The target was 7,8-dihydroneopterin aldolase from Chloroflexota.

Target sequence: MDKILIKNMRVNAIVGVYDYERTTPQNILINITLHTDTRRAAESDDLIDCINYDALSQKVRAHVKSAERFTVEALAEDIASLCLGESGVKKVRVRVEKPDALDFVDSVGVEIKRP

Starting nanobody (VHH), numbered sequentially along the chain: QVQLVESGGGLVQPGGSLRLSCAASGSVSDIYMMGWYRQAPGEQRESVASMTSFGLPMYADSVKGRFTISRDNAKNTVALQMNSLKPEDTAVYYCHASQVYGDENYKYWGQGTQVTVSS

Predicted complex (target, then binder):
């Protein structure tokens, strides 16, 4: 299955359960791999048969800015649902990280695959 | 630049139902999120339910299975069907919306509508 990559999307947003996280946006790092079949788009040479990853990326960014989820797990589930809602997406891998959460590690987060 | 007007609040007995409605006007293109928050006296405002412009709903755990959010993009309205109401649901309910431009998230709030669940 072919892959479409959306790498290192950076969004400043409210995510987390701590009081300071509820009022102070933090950098959120998002990585998405879409699993799809690109052969139909290659055969037709028609944008209708292609996944519009630009539009999808804008939806994901707007969601992360707006949702203010308590957990990165919930946010990753939302993003997976958005991606699977796109015609032609069969599976998705979503990683959501809080790179600034702990001084002594580079990053903490979650990675999920869906379905 | 976005105005939100709520309706549908009131007094209801426990176990009853209410439907809240909210209409957006003004600069309503590109409203991404519409939904409902509530605030009881002495408490912080909390999210109740929200829906994206493409129909993804989000619910607080305390209302799942009892409340249903719906949204009509053509009319720029959002509604909250509240069933099996409990005294704990008593609060002022605020419609909210958000627009994302570049790196900014612009939030808009209605004036609130009172919901009272009293035995």
């Amino acid at each position: 299955m072919d892959k479409i990559l959306i790498k290192n999307m950076r969004v400043n947003a409210i995510v987390g359960v701590y009081d300071y996280e509820r009022t102070t946006p933090q950098n959120i790092l998002i990585n998405i791999t879409l699993h799809t079949d690109t052969r139909r788009a290659a055969e037709s040479d028609d944008l209708i048969d292609c996944i519009n990853y630009d539009a999808l990326s804008q939806k994901v960014r707007a969601h992360v800015k707006s949702a203010e989820r308590f957990t990165v797990e919930a946010l990753a589930e939302d993003i997976a649902s958005l991606c699977l809602g796109e015609s032609g997406v069969k599976k998705v891998r979503v990683r959501v990280e809080k790179p600034d959460a702990l001084d002594f590690v580079d990053s903490v987060g979650v990675e999920i695959k869906r379905p | 630049q976005v105005q939100l007007v709520e309706s549908g609040g009131g007094l209801v007995q426990p176990g009853g139902s209410l439907r809240l409605s909210c209409a957006a006007s003004g600069s309503v293109s590109d409203i991404y999120m519409m939904g409902w928050y509530r605030q009881a006296p002495g408490e912080q405002r909390e999210s109740v339910a929200s829906m994206t412009s493409f129909g993804l709903p989000m619910y607080a755990d305390s209302v799942k299975g009892r409340f249903t959010i719906s949204r009509d993009n053509a009319k720029n309205t959002v509604a909250l069907q509240m069933n099996s109401l409990k005294p704990e649901d008593t609060a002022v309910y605020y419609c909210h919306a958000s627009q994302v431009y570049g790196d900014e998230n612009y939030k808009y709030w209605g004036q609130g509508t009172q919901v009272t669940v009293s035995s």

All structures and binding outcomes below were predicted by computation, and none was measured.

## Candidate 1: N105->E

Of the starting design, which served as the first reference, and its N105->E variant, the better predicted binder was the reference. In the binder's CDR3, N105 had rested against target K65 and hydrogen-bonded to its backbone. Glutamate cannot donate a hydrogen bond as asparagine can, which may have mattered here, but the variant had no reliable pose in which to check.

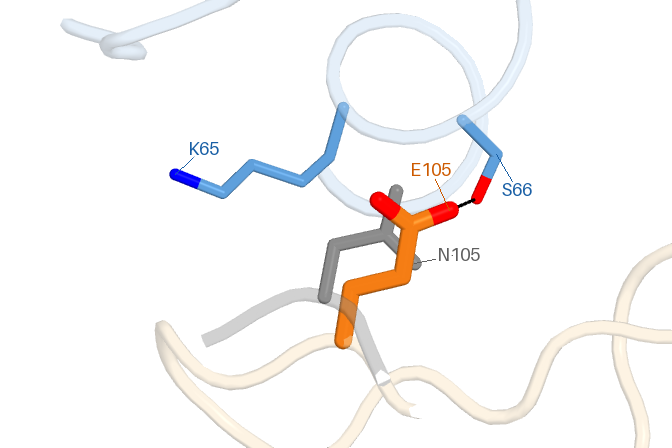
Binder mutation N105->E near target K65 and S66, with the old side chain gray, the new one orange and target residues blue. Here and below, any dashes link polar atoms that lie close in one sampled model; the text counts only contacts that most of the models share.

## Candidate 2: Y32->F, M58->F, G102->S

Y32->F, M58->F and G102->S were assessed together, and the predicted verdict was a large loss. Binder Y32 in CDR1 had lain against target A62, H63 and S66, hydrogen-bonding to H63. Binder M58 in CDR2 had touched target H63 and R69, and the backbone of G102 in CDR3 had hydrogen-bonded to target R61. No dependable pose emerged, so the missing hydroxyl, the stiffer side chain and the loss of glycine's flexibility all remained suspects.

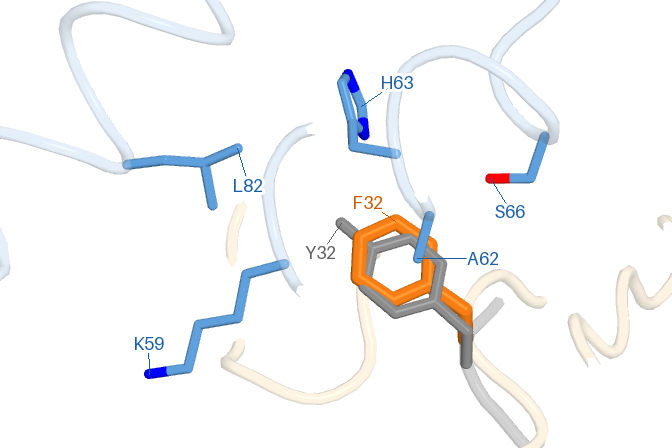
Binder mutation Y32->F with target K59, A62, H63, S66 and L82.

## Candidate 3: Y32->V

With Y32->V, predicted engagement of the target intensified. Valine kept the contact with target A62 but gave up tyrosine's contacts with H63 and S66, including the hydrogen bond. Those losses did not explain the gain, although a compact hydrophobic side chain may have let CDR1 sit more comfortably against the target helix. This variant became the reference.

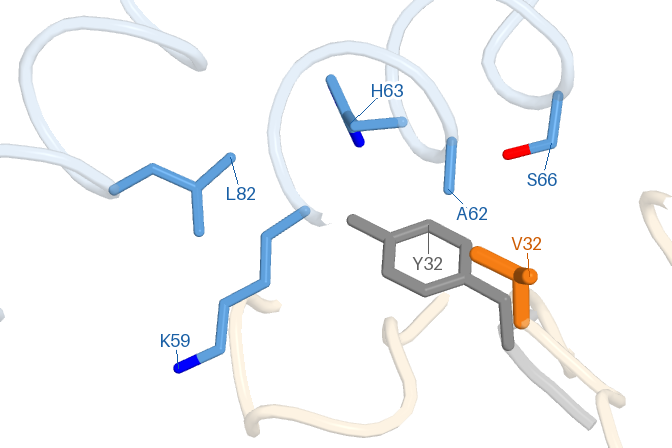
Binder mutation Y32->V with target K59, A62, H63, S66 and L82.

## Candidate 4: F54->Y, L56->E

Following F54->Y and L56->E, the target was expected to be bound far worse than by the reference. In the binder's CDR2, F54 had packed against target K59 and L82, and L56 against target D78. The variant could not be placed with confidence. A glutamate beside D78 could have been repelled, though the hydroxyl added at binder position 54 might also have been costly.

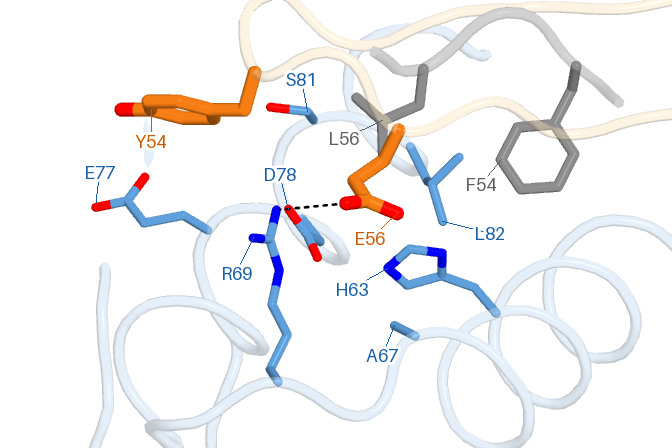
Binder mutations L56->E and F54->Y with target H63, R69, D78, L82 and their neighbors.

## Candidate 5: L56->Y, G102->K, N105->Y

The binder was changed by L56->Y, G102->K and N105->Y, and what followed for predicted binding was severe impairment. The original residues had met target D78, R61 and K65, respectively. All the replacements were bulkier, and the lysine added positive charge near target R61. Crowding or repulsion was plausible, but the pose was too uncertain to tell.

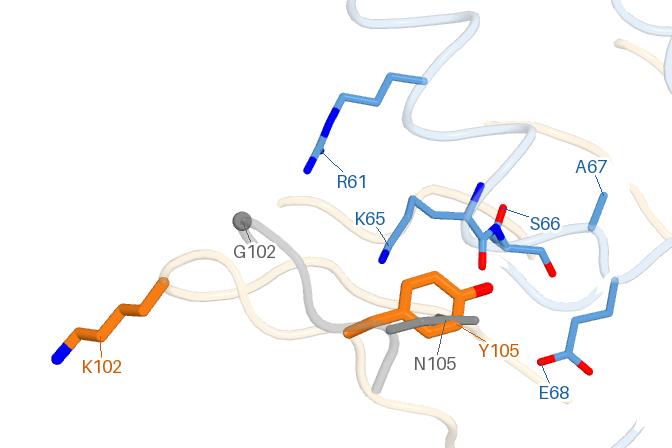
Binder mutations N105->Y and G102->K, overlaid on the reference pose, with target R61, K65, S66, A67 and E68.

## Candidate 6: S98->D

Between the reference and the S98->D variant, the better modelled binder was the reference, by a wide margin. Binder S98 in CDR3 had only grazed target S66, yet replacing it left no trustworthy pose. So faint a contact did not account for the loss. Perhaps the site had no room for a charged group, or the serine helped shape the loop.

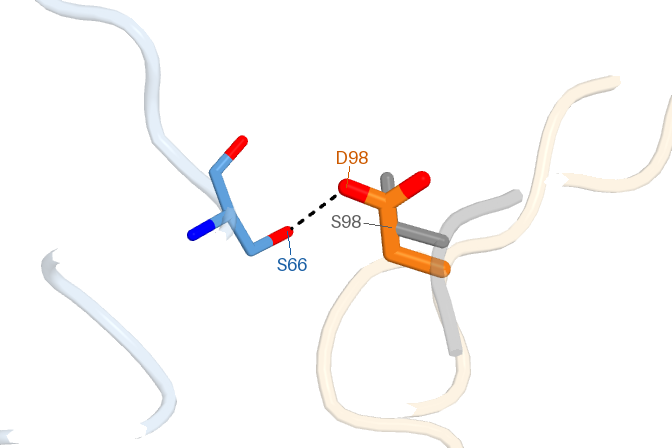
Binder mutation S98->D beside target S66.

## Candidate 7: G102->Y, D103->E

For G102->Y with D103->E, the computed verdict was a loss. Binder Y102 kept the backbone hydrogen bond to target R61. Binder E103 preserved aspartate's salt bridge to target R61 and backbone hydrogen bond to K65, and added a salt bridge to K65. The contacts thus looked richer and did not explain the result, a reminder that an extra salt bridge need not improve a design.

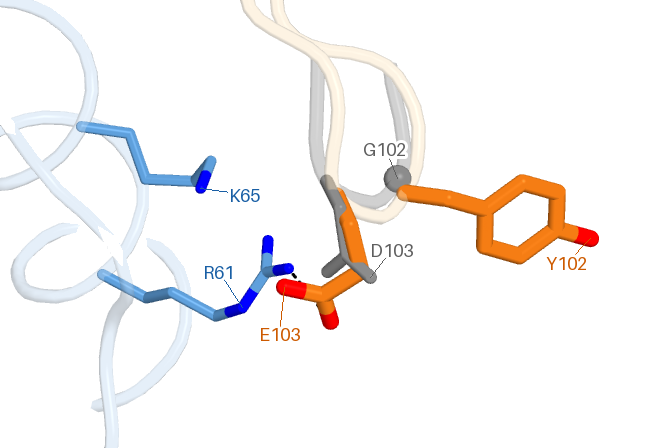
Binder mutations D103->E and G102->Y with target R61 and K65.

## Candidate 8: F54->Y, L56->N, G102->W

With F54->Y, L56->N and G102->W, modelled engagement of the target waned sharply. These mutations made the CDR2 residues facing target K59, L82 and D78 more polar, and put a large ring on the glycine whose backbone had bonded to target R61. No convincing pose remained. F54->Y had now appeared in two losing candidates, but never alone, so its own effect was unknown.

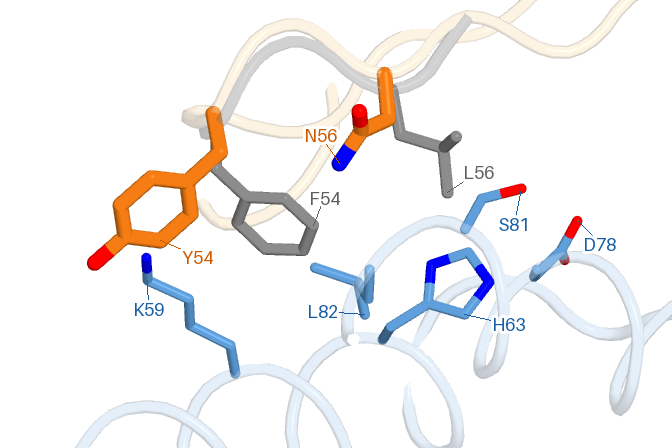
Binder mutations F54->Y and L56->N, overlaid on the reference pose, with target K59, H63, D78, S81 and L82.

## Candidate 9: L56->K, N105->R

After L56->K and N105->R, the target was predicted to be held far less well than by the reference. Lysine might have paired with target D78, which binder L56 had touched, but no reliable pose supported that. Arginine replaced the hydrogen bond partner of target K65's backbone and may have been repelled by that lysine's charge. Either mutation could have been responsible.

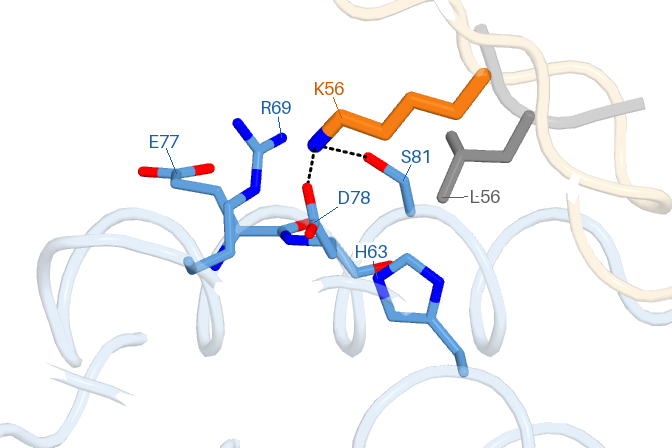
Binder mutation L56->K with target H63, R69, E77, D78 and S81.

## Candidate 10: M33->I, S98->T

The binder received M33->I and S98->T, and the expected consequence for binding was a large impairment. Binder M33 in CDR1 had rested on target S66 and A67, while S98 had brushed S66. Both replacements branch close to the backbone and may have fitted poorly against this stretch of helix, though the variant's placement was too doubtful to confirm it.

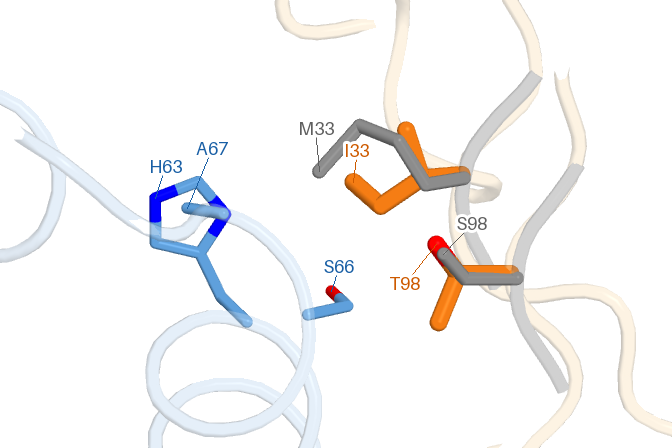
Binder mutations M33->I and S98->T, overlaid on the reference pose, with target H63, S66 and A67.

## Candidate 11: V100->G, D103->Q

Of the reference and the variant carrying V100->G and D103->Q, the reference was predicted to be much the better binder. Binder V100 had packed against target K65, and D103 had formed a salt bridge with R61 and a backbone hydrogen bond with K65. Removing both a hydrophobic side chain and a negative charge probably weakened CDR3's hold, and no credible pose was found.

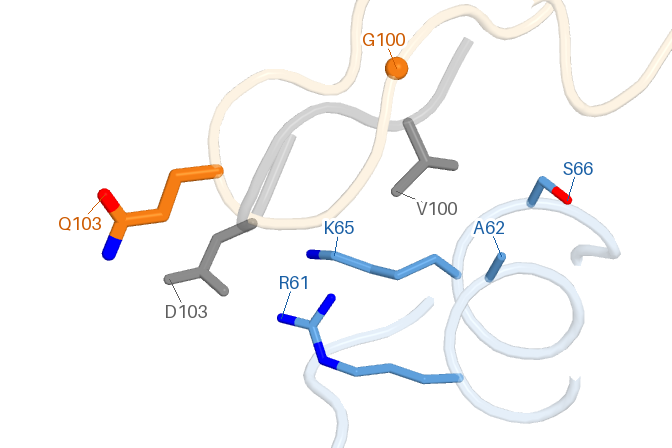
Binder mutations V100->G and D103->Q with target R61, A62, K65 and S66.

## Candidate 12: T52->A, P57->A

T52->A and P57->A were evaluated as a pair, and the predicted verdict was a gain. In the binder's CDR2, position 52 only skimmed target H63 before and after, and position 57 made no lasting contact. The differences lay elsewhere: binder F54 traded target K59 for H63, and V100 picked up target A62. Trimming the threonine or releasing the proline's constraint may have let the binder settle differently. Both mutations were carried into the new reference.

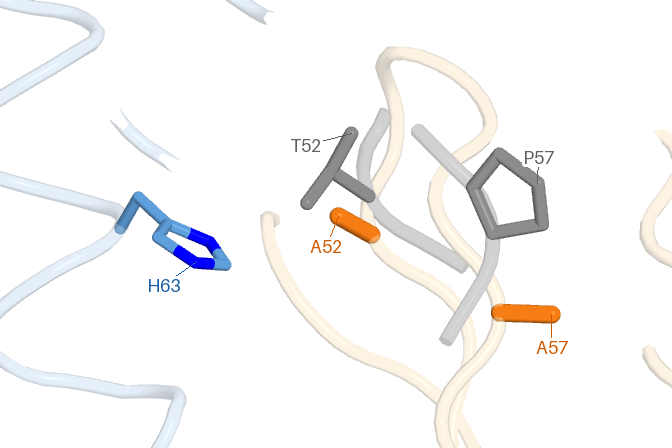
Binder mutations T52->A and P57->A with target H63.

## Candidate 13: V32->I, D103->I

With V32->I and D103->I, computed engagement of the target fell steeply. The pose shifted, and neither isoleucine kept a stable contact. Gone were binder V32's packing on target A62 and D103's bonds to target R61 and K65. Losing the acid beside these basic residues was a likely cause, although the larger residue at binder position 32 could have contributed.

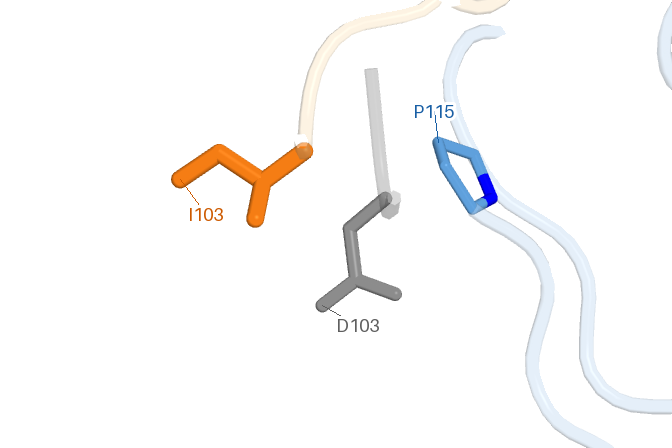
Binder mutation D103->I, with the old binder overlaid on the new pose and target P115 drawn.

## Candidate 14: S53->D, Y101->R, N105->E

Following S53->D, Y101->R and N105->E, the target was expected to be bound better than by the reference. Binder positions 53 and 101 had no persistent target contact before or after. E105 lay against target K65 without asparagine's hydrogen bond, and close to the like charge of target E68. Binder M58 gained contact with target A67, while D103 lost its salt bridge to target R61.

These mixed changes offered no clear explanation. N105->E alone had hurt the starting design's prediction, so either its companions or the altered background may have made the difference. All three mutations entered the reference.

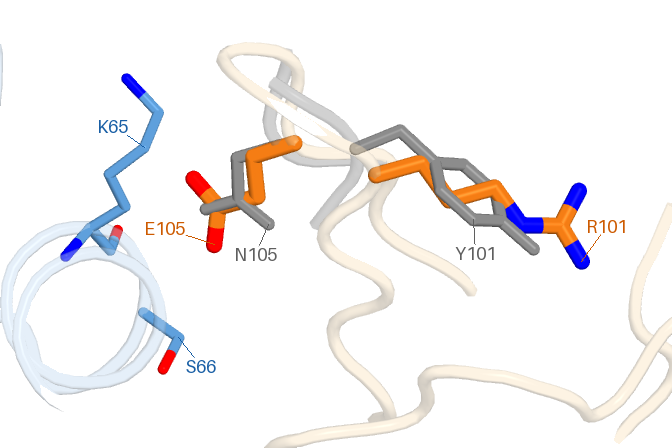
Binder mutations N105->E and Y101->R with target K65 and S66.

## Candidate 15: F54->W, L56->M

The binder was altered by F54->W and L56->M, and the predicted effect on binding was enhancement. Binder F54 had packed against target H63 and L82. Tryptophan kept those contacts, reached D78 and S81, and hydrogen-bonded to H63. Methionine retained leucine's contact with target D78 and extended to R69, while binder M33 lost touch with target A67.

A broader ring with a hydrogen bond donor, next to a flexible nonpolar chain, seemed to cover this partly polar surface better. The credit could not be divided, and both mutations joined the reference.

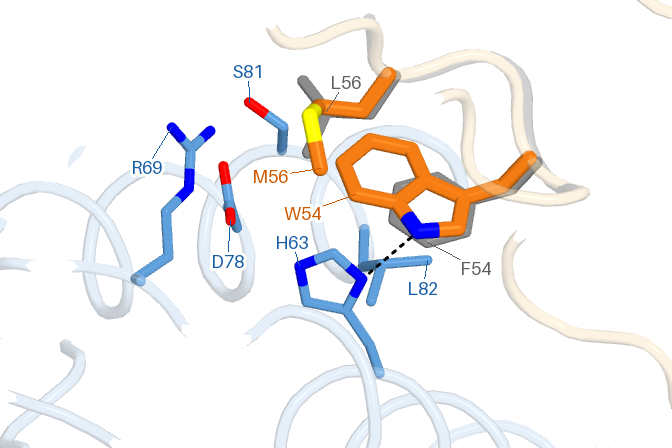
Binder mutations F54->W and L56->M with target H63, R69, D78, S81 and L82.

## Candidate 16: W54->G, K107->N

Between the reference and the variant with W54->G and K107->N, the better predicted binder was the reference, by far. The variant adopted a different pose. Binder G54 lost tryptophan's packing and hydrogen bond and merely brushed target K59. In CDR3, N107 only grazed target S66, whereas lysine had formed a salt bridge with E68. Both residues had plausibly been anchors, though their separate importance was untested.

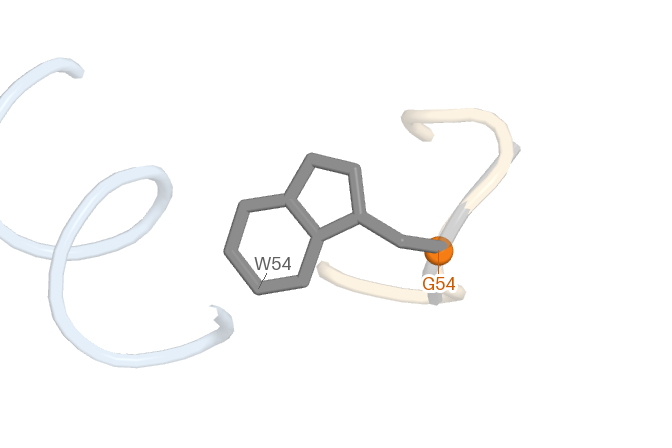
Binder mutation W54->G, with the old binder overlaid on the new pose and no target residue near enough to draw.

## Candidate 17: E105->Y

For E105->Y, the modelled verdict was a loss. Tyrosine kept the packing on target K65, added S66, and replaced the like-charge approach to target E68 with a hydrogen bond. Those local changes looked favorable and did not explain the outcome. Binder D103, however, switched its salt bridge from target K65 to R61, hinting that the mutation had affected more of CDR3. The reference kept E105.

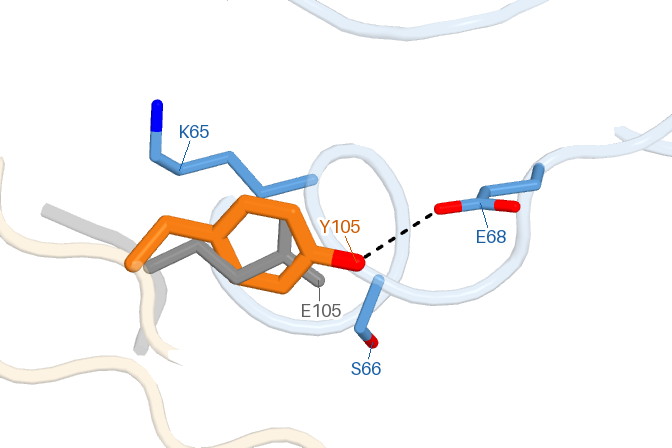
Binder mutation E105->Y with target K65, S66 and E68.

## What the predictions favored

The best design was candidate 15, with a confidently modelled interface and far better predicted binding than the start. It carried Y32->V, T52->A, S53->D, F54->W, L56->M, P57->A, Y101->R and N105->E.

Final sequence: QVQLVESGGGLVQPGGSLRLSCAASGSVSDIVMMGWYRQAPGEQRESVASMADWGMAMYADSVKGRFTISRDNAKNTVALQMNSLKPEDTAVYYCHASQVRGDEEYKYWGQGTQVTVSS

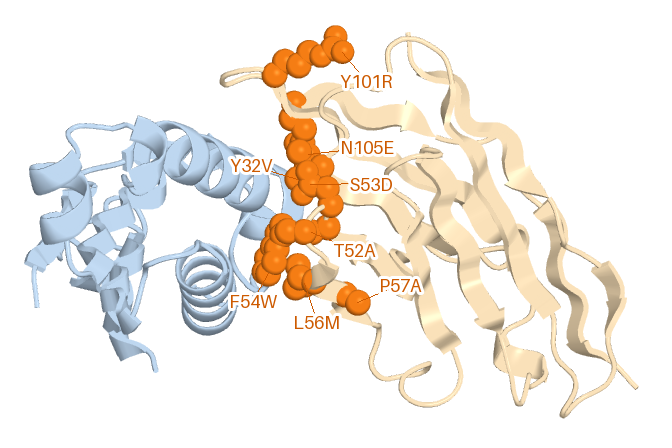
The whole final complex, with the target pale blue, the binder pale orange and the side chains that differ from the start as orange spheres.

The site was largely helical, spanning target R61 to A67 and D78, S81 and L82, with E68 and R69 in a loop. In the binder's CDR1, the predictions favored a compact valine at 32 against target A62, the only gain traced to a single mutation, with M33 retained against S66. In CDR2 they favored a large aromatic donor, W54, across target H63, D78, S81 and L82, and flexible methionines at 56 and 58 around target R69. Alanines at binder positions 52 and 57 helped as a pair, apparently indirectly.

In CDR3, the preferred design held V100 against target A62 and K65, the backbone of G102 to target R61, and complementary charges: binder D103 with target K65, and binder K107 with target E68. Binder E105 was preferred to tyrosine, though its value appeared to depend on context.

The predictions argued most directly against aspartate at binder position 98. With less certainty, because the mutations came in groups, they disfavored charged or polar residues at 56, replacing G102, removing the acid at 103, and stripping away the ring at 54 or the positive charge at 107.